The site on this bacterial enoyl-CoA hydratase posed a problem of greasy, uneven terrain. Loops rich in phenylalanine lay beside helices of largely aliphatic character, with few polar side chains to orient a partner. A nanobody had to cover this surface without stranding polar groups, the target's or its own. All structures and effects on binding were computed rather than measured, and may be mistaken.

Target sequence: MTRFDSYRDAFPNARLTRKPNGVLEIALHTEGGKLVFNGHTHEQFVDLFHAVGEDRETRVVVLTGTGDAFMDAISPEGFDFFSPLGYDKILREGRKVLTNILDVEVPMITALYCCTANMRC

Starting nanobody, numbered sequentially along the chain: QVQLVETGGGLVQAGGSLRLSCATSGFTSSFYLEGWYRQAPGKERELVASIFSNGERGYADSVKGRFTISRDNAKNTISLEMNSLKPDDTAVYYCNIIDFFIFLEGNWGQGTQVTVSS

Co-folded model of the target and the binder:
Amino acid sequence: MTRFDSYRDAFPNARLTRKPNGVLEIALHTEGGKLVFNGHTHEQFVDLFHAVGEDRETRVVVLTGTGDAFMDAISPEGFDFFSPLGYDKILREGRKVLTNILDVEVPMITALYCCTANMRC
Amino acid sequence: QVQLVETGGGLVQAGGSLRLSCATSGFTSSFYLEGWYRQAPGKERELVASIFSNGERGYADSVKGRFTISRDNAKNTISLEMNSLKPDDTAVYYCNIIDFFIFLEGNWGQGTQVTVSS
Repeated sequence: MTRFDSYRDAFPNARLTRKPNGVLEIALHTEGGKLVFNGHTHEQFVDLFHAVGEDRETRVVVLTGTGDAFMDAISPEGFDFFSPLGYDKILREGRKVLTNILDVEVPMITALYCCTANMRC
Repeated sequence: QVQLVETGGGLVQAGGSLRLSCATSGFTSSFYLEGWYRQAPGKERELVASIFSNGERGYADSVKGRFTISRDNAKNTISLEMNSLKPDDTAVYYCNIIDFFIFLEGNWGQGTQVTVSS
């Protein structure tokens, strides 16, 4: 059982693929399509990047979206902006995601899609 | 750098209506949340209404059904239509943004005073 096997299927909004050469591909998605960013993904990304950072078999991370956009939209589902405890949770998670990304001590490459939201490369 | 200017406050009797407006300085990212906040004397600033990049709107329970947030992308403005106003709605109202990836709020302006008399 590899370290990757312990977290490969743990994240409903991230399809993870490990190559033999140590490349980890992370494809962000919502039900196989463009990612809709919400409170569920916000919380997931904390644990996702923690697990990725703890995986010493990874040599390079490739981060991408699914479909013609990296992230499509932000939706209120899963957020509790309007209570003090919910708002505080969002702020704590934001700091944790950033810390956990910085703790990924291998190169991280982002594949951006230039056609989303009427933008061009 | 986002510039936020609030207008439309004033004195109104309970049951009355006001429309607040906020001009932004050309904010174009789809990954920011725009919202209206308020702060009453002796209380913490609280989020009252928000509009999300997918077009959905959120409201604090205390204003749901009475307040409506809207966005006019051509004018780079967001508005708060406030109906059935109560004395408890008395506060300074602010607009601001939240960057979801780094959780930076924009600079708070002076706000616009709303006073609801009984």

Initially, binder CDR1 touched target M71 and I74, CDR2 lay along target I74–P76, and framework residues covered target F81 and F82. CDR3 reached both loops and helices. Each mutant was compared with the template, the best design up to that point. Mutated positions always belong to the binder.

## Mutant 1: T28D

T28D left computed binding essentially unchanged and was not kept. Neither threonine nor aspartate at this CDR1 position made steady contact with the target, so the new charge apparently had little to act on.

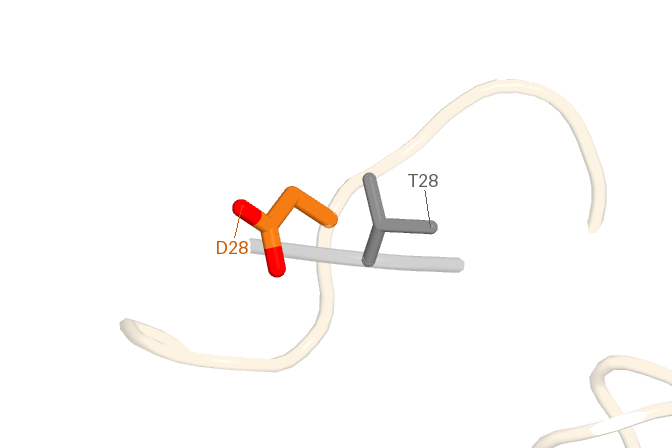
T28D, with no target residue near enough to draw; close-ups show old side chains in gray, new ones in orange and target residues in blue. Dashes in these pictures mark polar contacts in a single prediction; some don't hold up in repeat predictions, and the text doesn't count them.

## Mutant 2: F103Y

With F103Y in CDR3, the modelled interface was about as good as before, and the template stood. Phenylalanine had packed against target H42, I90 and L91. Tyrosine hydrogen-bonded to H42 and lay against target G94 and L98, while binder F100 lost target F79. Gains and losses may have cancelled.

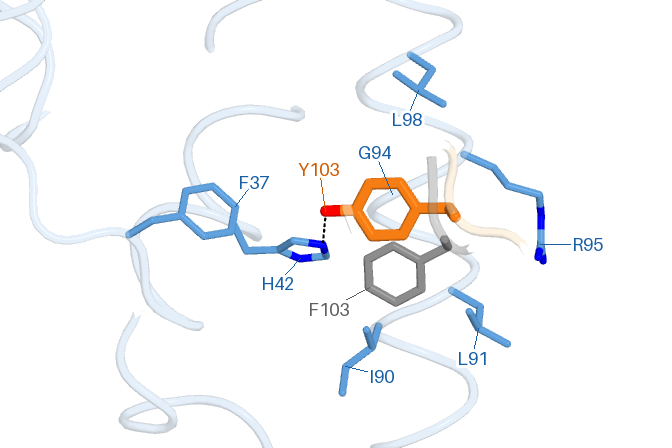
F103Y among target H42, I90, L91, G94 and L98.

## Mutant 3: N54W

Computed binding went down with N54W, which was discarded. This CDR2 asparagine had rested on target I74 and S75, with a backbone-to-backbone hydrogen bond to I74. The mutant could not be placed reliably, so crowding by the large indole remained only a conjecture.

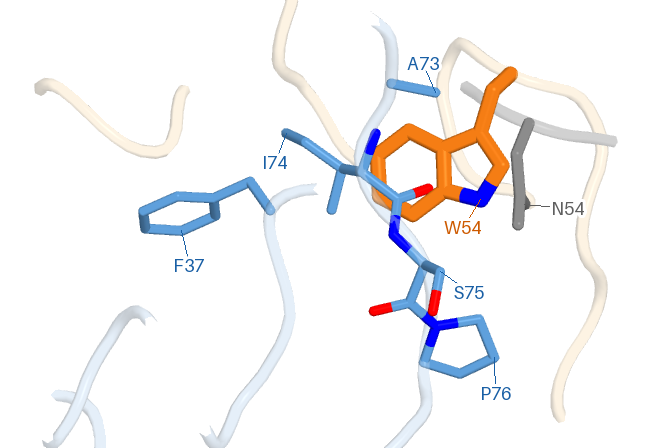
N54W laid onto the earlier pose, beside target A73, I74, S75 and P76.

## Mutant 4: L33M

L33M improved the modelled interface and became the template. Both CDR1 side chains packed against target F81, but flexible, polarizable methionine may have fitted the ring better. Elsewhere, binder N54 gained a hydrogen bond to the backbone of target I74, and binder F103 exchanged target I90 for L98.

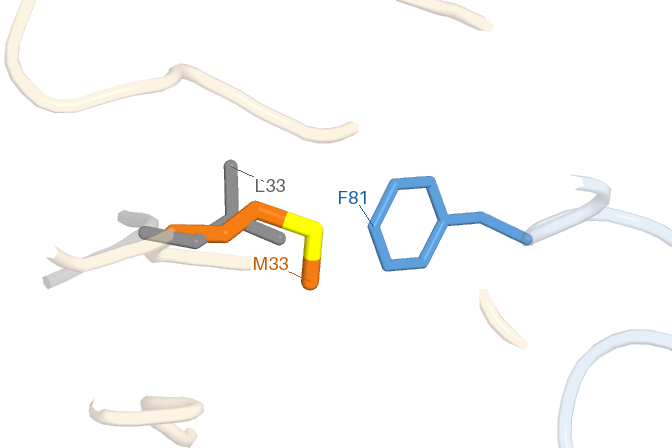
L33M beside target F81.

## Mutant 5: F31Y and S50D

The pair F31Y and S50D was superior by the score and was carried forward. In CDR1, F31 had touched target M71 and A73; tyrosine packed against M71 and target I74 and hydrogen-bonded to the M71 backbone. In CDR2, aspartate settled against target F82, which serine had only grazed. The hydrogen bond offered the more natural explanation, but this mutant did not separate the two.

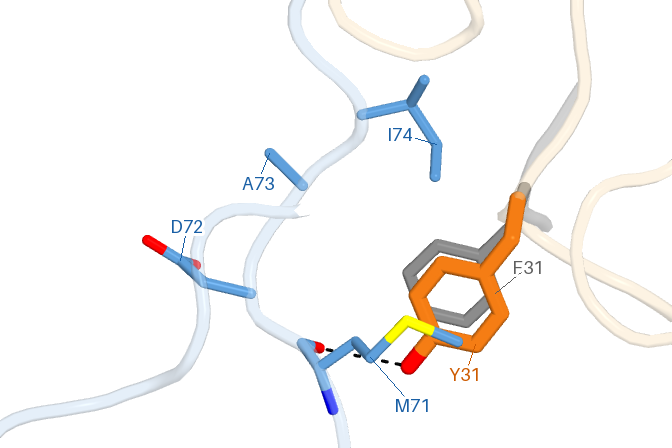
F31Y beside target M71, D72, A73 and I74.

## Mutant 6: L104M

L104M made no appreciable difference to computed binding and was set aside. The CDR3 leucine had packed against target L98, whereas methionine merely brushed it, suggesting that this contact contributed little.

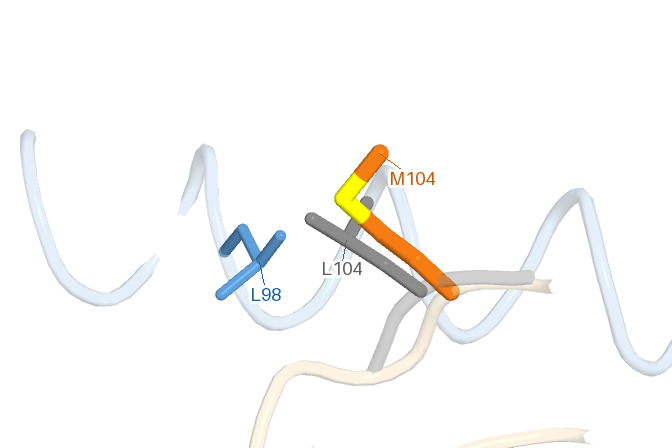
L104M beside target L98.

## Mutant 7: F103Y on the newer template

When F103Y was tried again, the modelled interface deteriorated and the mutation was dropped. Here phenylalanine had contacted target F37, H42, G94 and V97. Tyrosine hydrogen-bonded to H42 and, through a backbone contact, to target R95, but gave up F37 and V97. Binder F100 also lost target F37, H42 and F79. This wider disruption could explain why a previously neutral mutation now carried a cost.

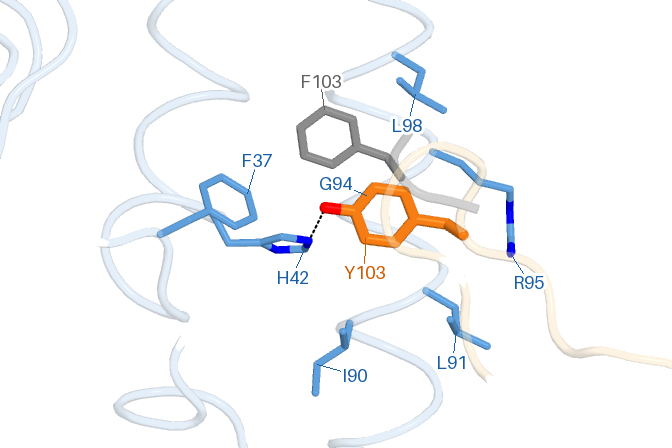
F103Y among target F37, H42, L91, G94 and R95.

## Mutant 8: T28D, S30R and L104M

Combining T28D, S30R and L104M sent computed binding up, giving a new template. In CDR1, S30 had made no steady contact; arginine packed against target A73 and formed a backbone-to-backbone hydrogen bond with target I74. Neither D28 nor M104 held a steady contact. Binder I98 gained target L91 and binder F100 gained target I90, while binder Y31 lost its hydrogen bond. S30R was the likeliest contributor, since its companions had each been neutral earlier, but it was not tested alone.

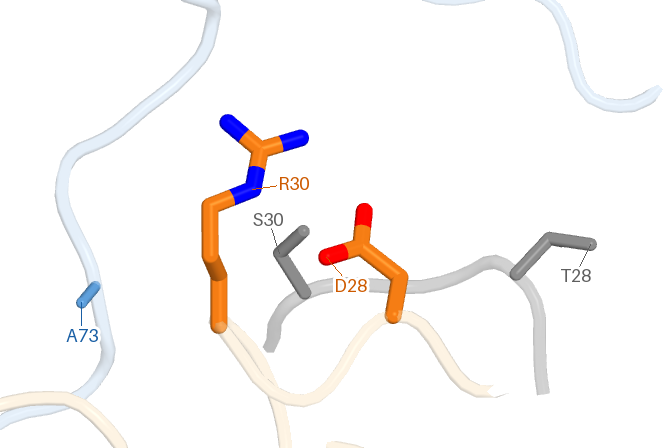
S30R and T28D, with target A73.

## Mutant 9: R30S, D50S and M104L

The reversions R30S, D50S and M104L proved inferior by the score and were rejected. S30 lost the arginine's hold on target A73 and I74, S50 scarcely reached target F82, and binder I98 let go of target L91. L104 regained target L98 and binder Y31 recovered its hydrogen bond, apparently without compensating.

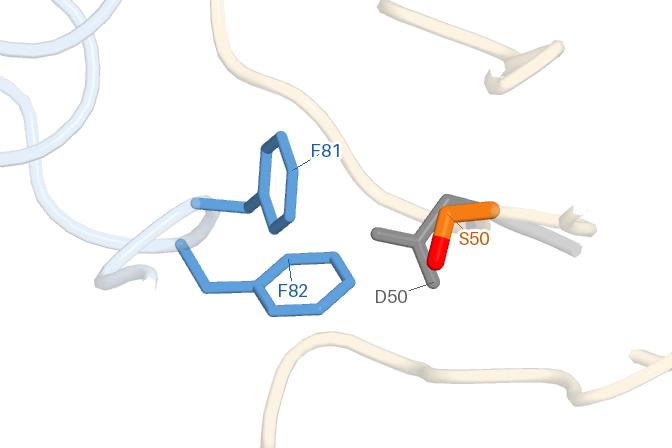
D50S beside target F81 and F82.

## Mutant 10: D50S

D50S alone left computed binding roughly level, so the template kept its aspartate. Both side chains packed against target F82, and the charge appeared dispensable. By inference, the preceding decline owed more to losing R30.

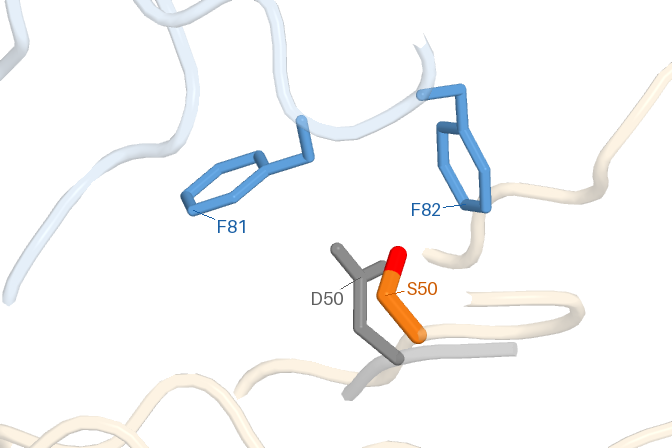
D50S with target F81 and F82.

## Mutant 11: R30S, F101L and F103G

Computed binding went down sharply with R30S, F101L and F103G, and none was retained. Serine gave up the backbone bond to target I74, and CDR3 position 101 was marginal with either side chain. Glycine removed the ring that had covered target F37, H42, G94 and V97, plausibly leaving a hydrophobic gap, although the mutations' shares of the loss were unresolved.

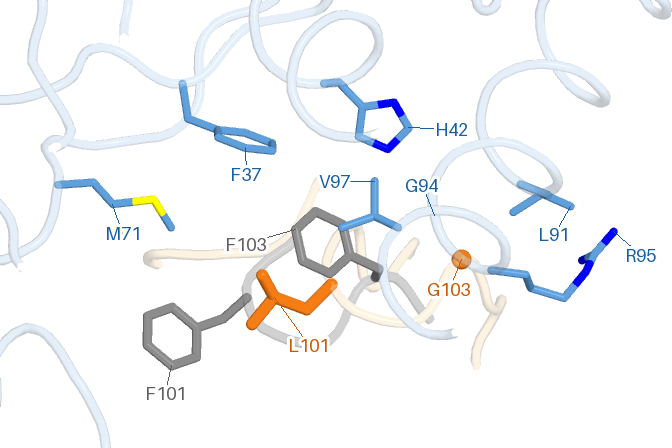
F103G and F101L near target F37, H42, M71, G94 and V97.

## Mutant 12: I102F

I102F was inferior by the score and was not adopted. The CDR3 isoleucine had only skimmed target L98, and phenylalanine did no more against L98 and target R95. Despite gains elsewhere, binder F100 lost target H42 and binder F103 lost target V97, suggesting that the added bulk unsettled its neighbours.

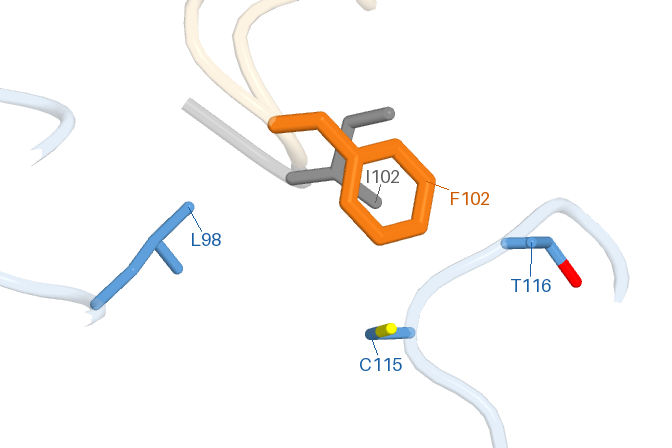
I102F near target L98, C115 and T116.

## Mutant 13: F52L, Y59R and I102M

The modelled interface deteriorated under F52L, Y59R and I102M, leaving the template in place. In CDR2, leucine preserved the phenylalanine's contacts with target I74, P76 and F81 and added target S75. Positions 59 and 102 stayed peripheral. Binder R30, however, lost its backbone bond and came near the like-charged target K34, and binder I98 lost target L91. These indirect effects could not be assigned to one mutation.

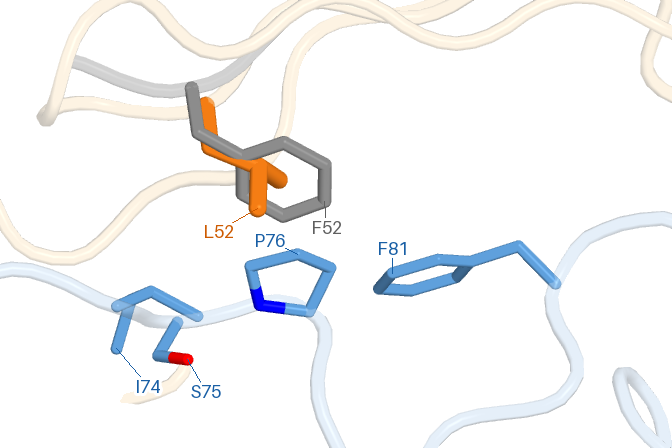
F52L against target I74, S75, P76 and F81.

## Mutant 14: D50G and F52I

D50G with F52I was far inferior by the score and was discarded. Glycine hardly reached target F82, isoleucine kept target P76 but lost I74 and F81, and binder R30 again lost its backbone bond. Shrinking both CDR2 side chains probably left the target loop poorly covered.

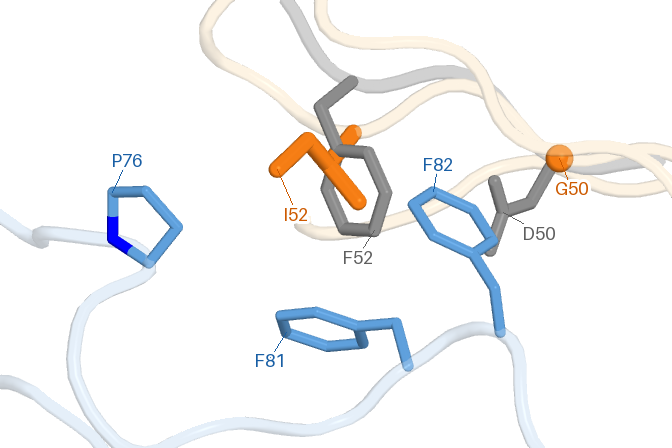
F52I and D50G, with the old binder laid onto the new pose, near target P76, F81 and F82.

## Mutant 15: Y31E, F100M and F103W

Y31E, F100M and F103W together drove computed binding far down and were rejected. Glutamate abandoned target M71. In CDR3, F100 had spanned target F37, H42, I74, F79, F81 and I90, of which methionine retained only I74 and F79. W103 took over part of that surface but lost target V97, and binder R30's backbone bond disappeared. The larger ring seemingly could not offset the combined losses.

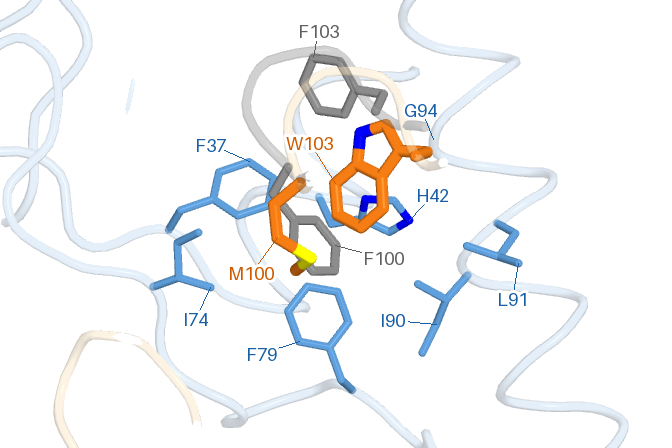
F103W and F100M among target F37, H42, I74, F79, I90 and G94.

## Mutant 16: M33W, D50W and E105F

With M33W, D50W and E105F, the modelled interface deteriorated severely, and the template was retained. The tryptophans spread beyond target F81 and F82 onto target P76 and, for W33, I74 and S75, but the pose shifted. In CDR3, F105 lost the glutamate's hydrogen bond to target Y87 and its packing against target L91. Binder R30, Y31 and Y37 also lost contacts. Excess bulk and a missing polar anchor were both plausible causes.

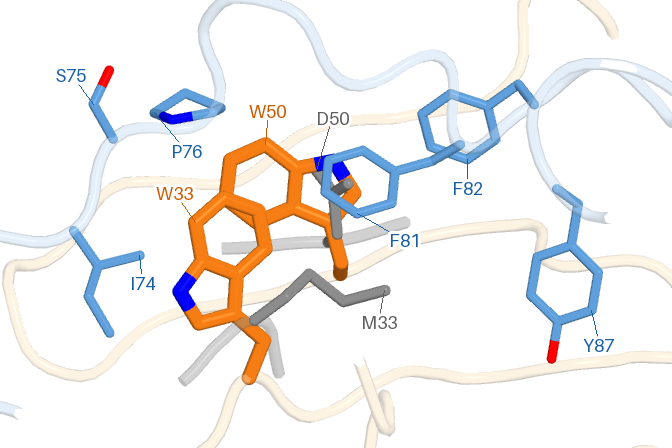
M33W and D50W near target I74, S75, P76, F81 and F82.

## What the predictions favored

The best design was mutant 8, carrying T28D, S30R, F31Y, L33M, S50D and L104M. It was far superior to the start by the score, and its interface was predicted with confidence.

Final sequence: QVQLVETGGGLVQAGGSLRLSCATSGFDSRYYMEGWYRQAPGKERELVADIFSNGERGYADSVKGRFTISRDNAKNTISLEMNSLKPDDTAVYYCNIIDFFIFMEGNWGQGTQVTVSS

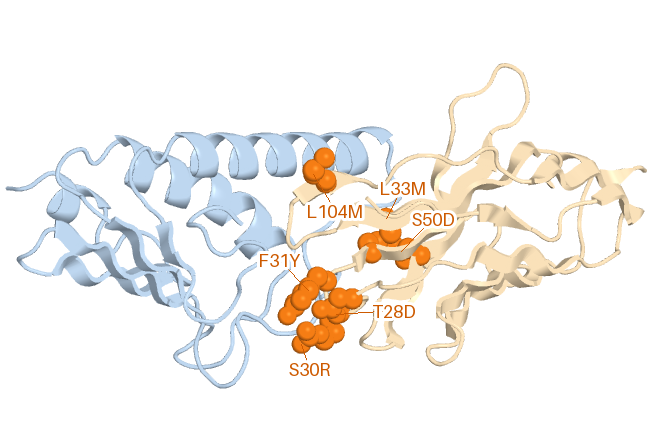
The final complex, with the target in pale blue, the binder in pale orange and side chains that differ from the start as orange spheres.

The predictions favored a hydrophobic core of moderate-sized side chains. Binder F100 and F103 covered target F37, H42 and the adjoining helix, binder F52 spanned target I74, P76 and F81, and methionine surpassed leucine at binder position 33 against F81. Framework L47 and A60 covered target F82, where binder position 50 accepted either serine or aspartate.

Polar contacts framed this core: binder R30 paired with the target I74 backbone, and binder Y37 and E105 hydrogen-bonded to target Y87. Binder Y31 rested on target M71, while positions 28 and 104 tolerated the changes tried. The predictions argued against added bulk at binder positions 54 and 102, a hydroxyl at 103 in the improved interface, and combinations that stripped away the core rings or crowded the target loop with tryptophans.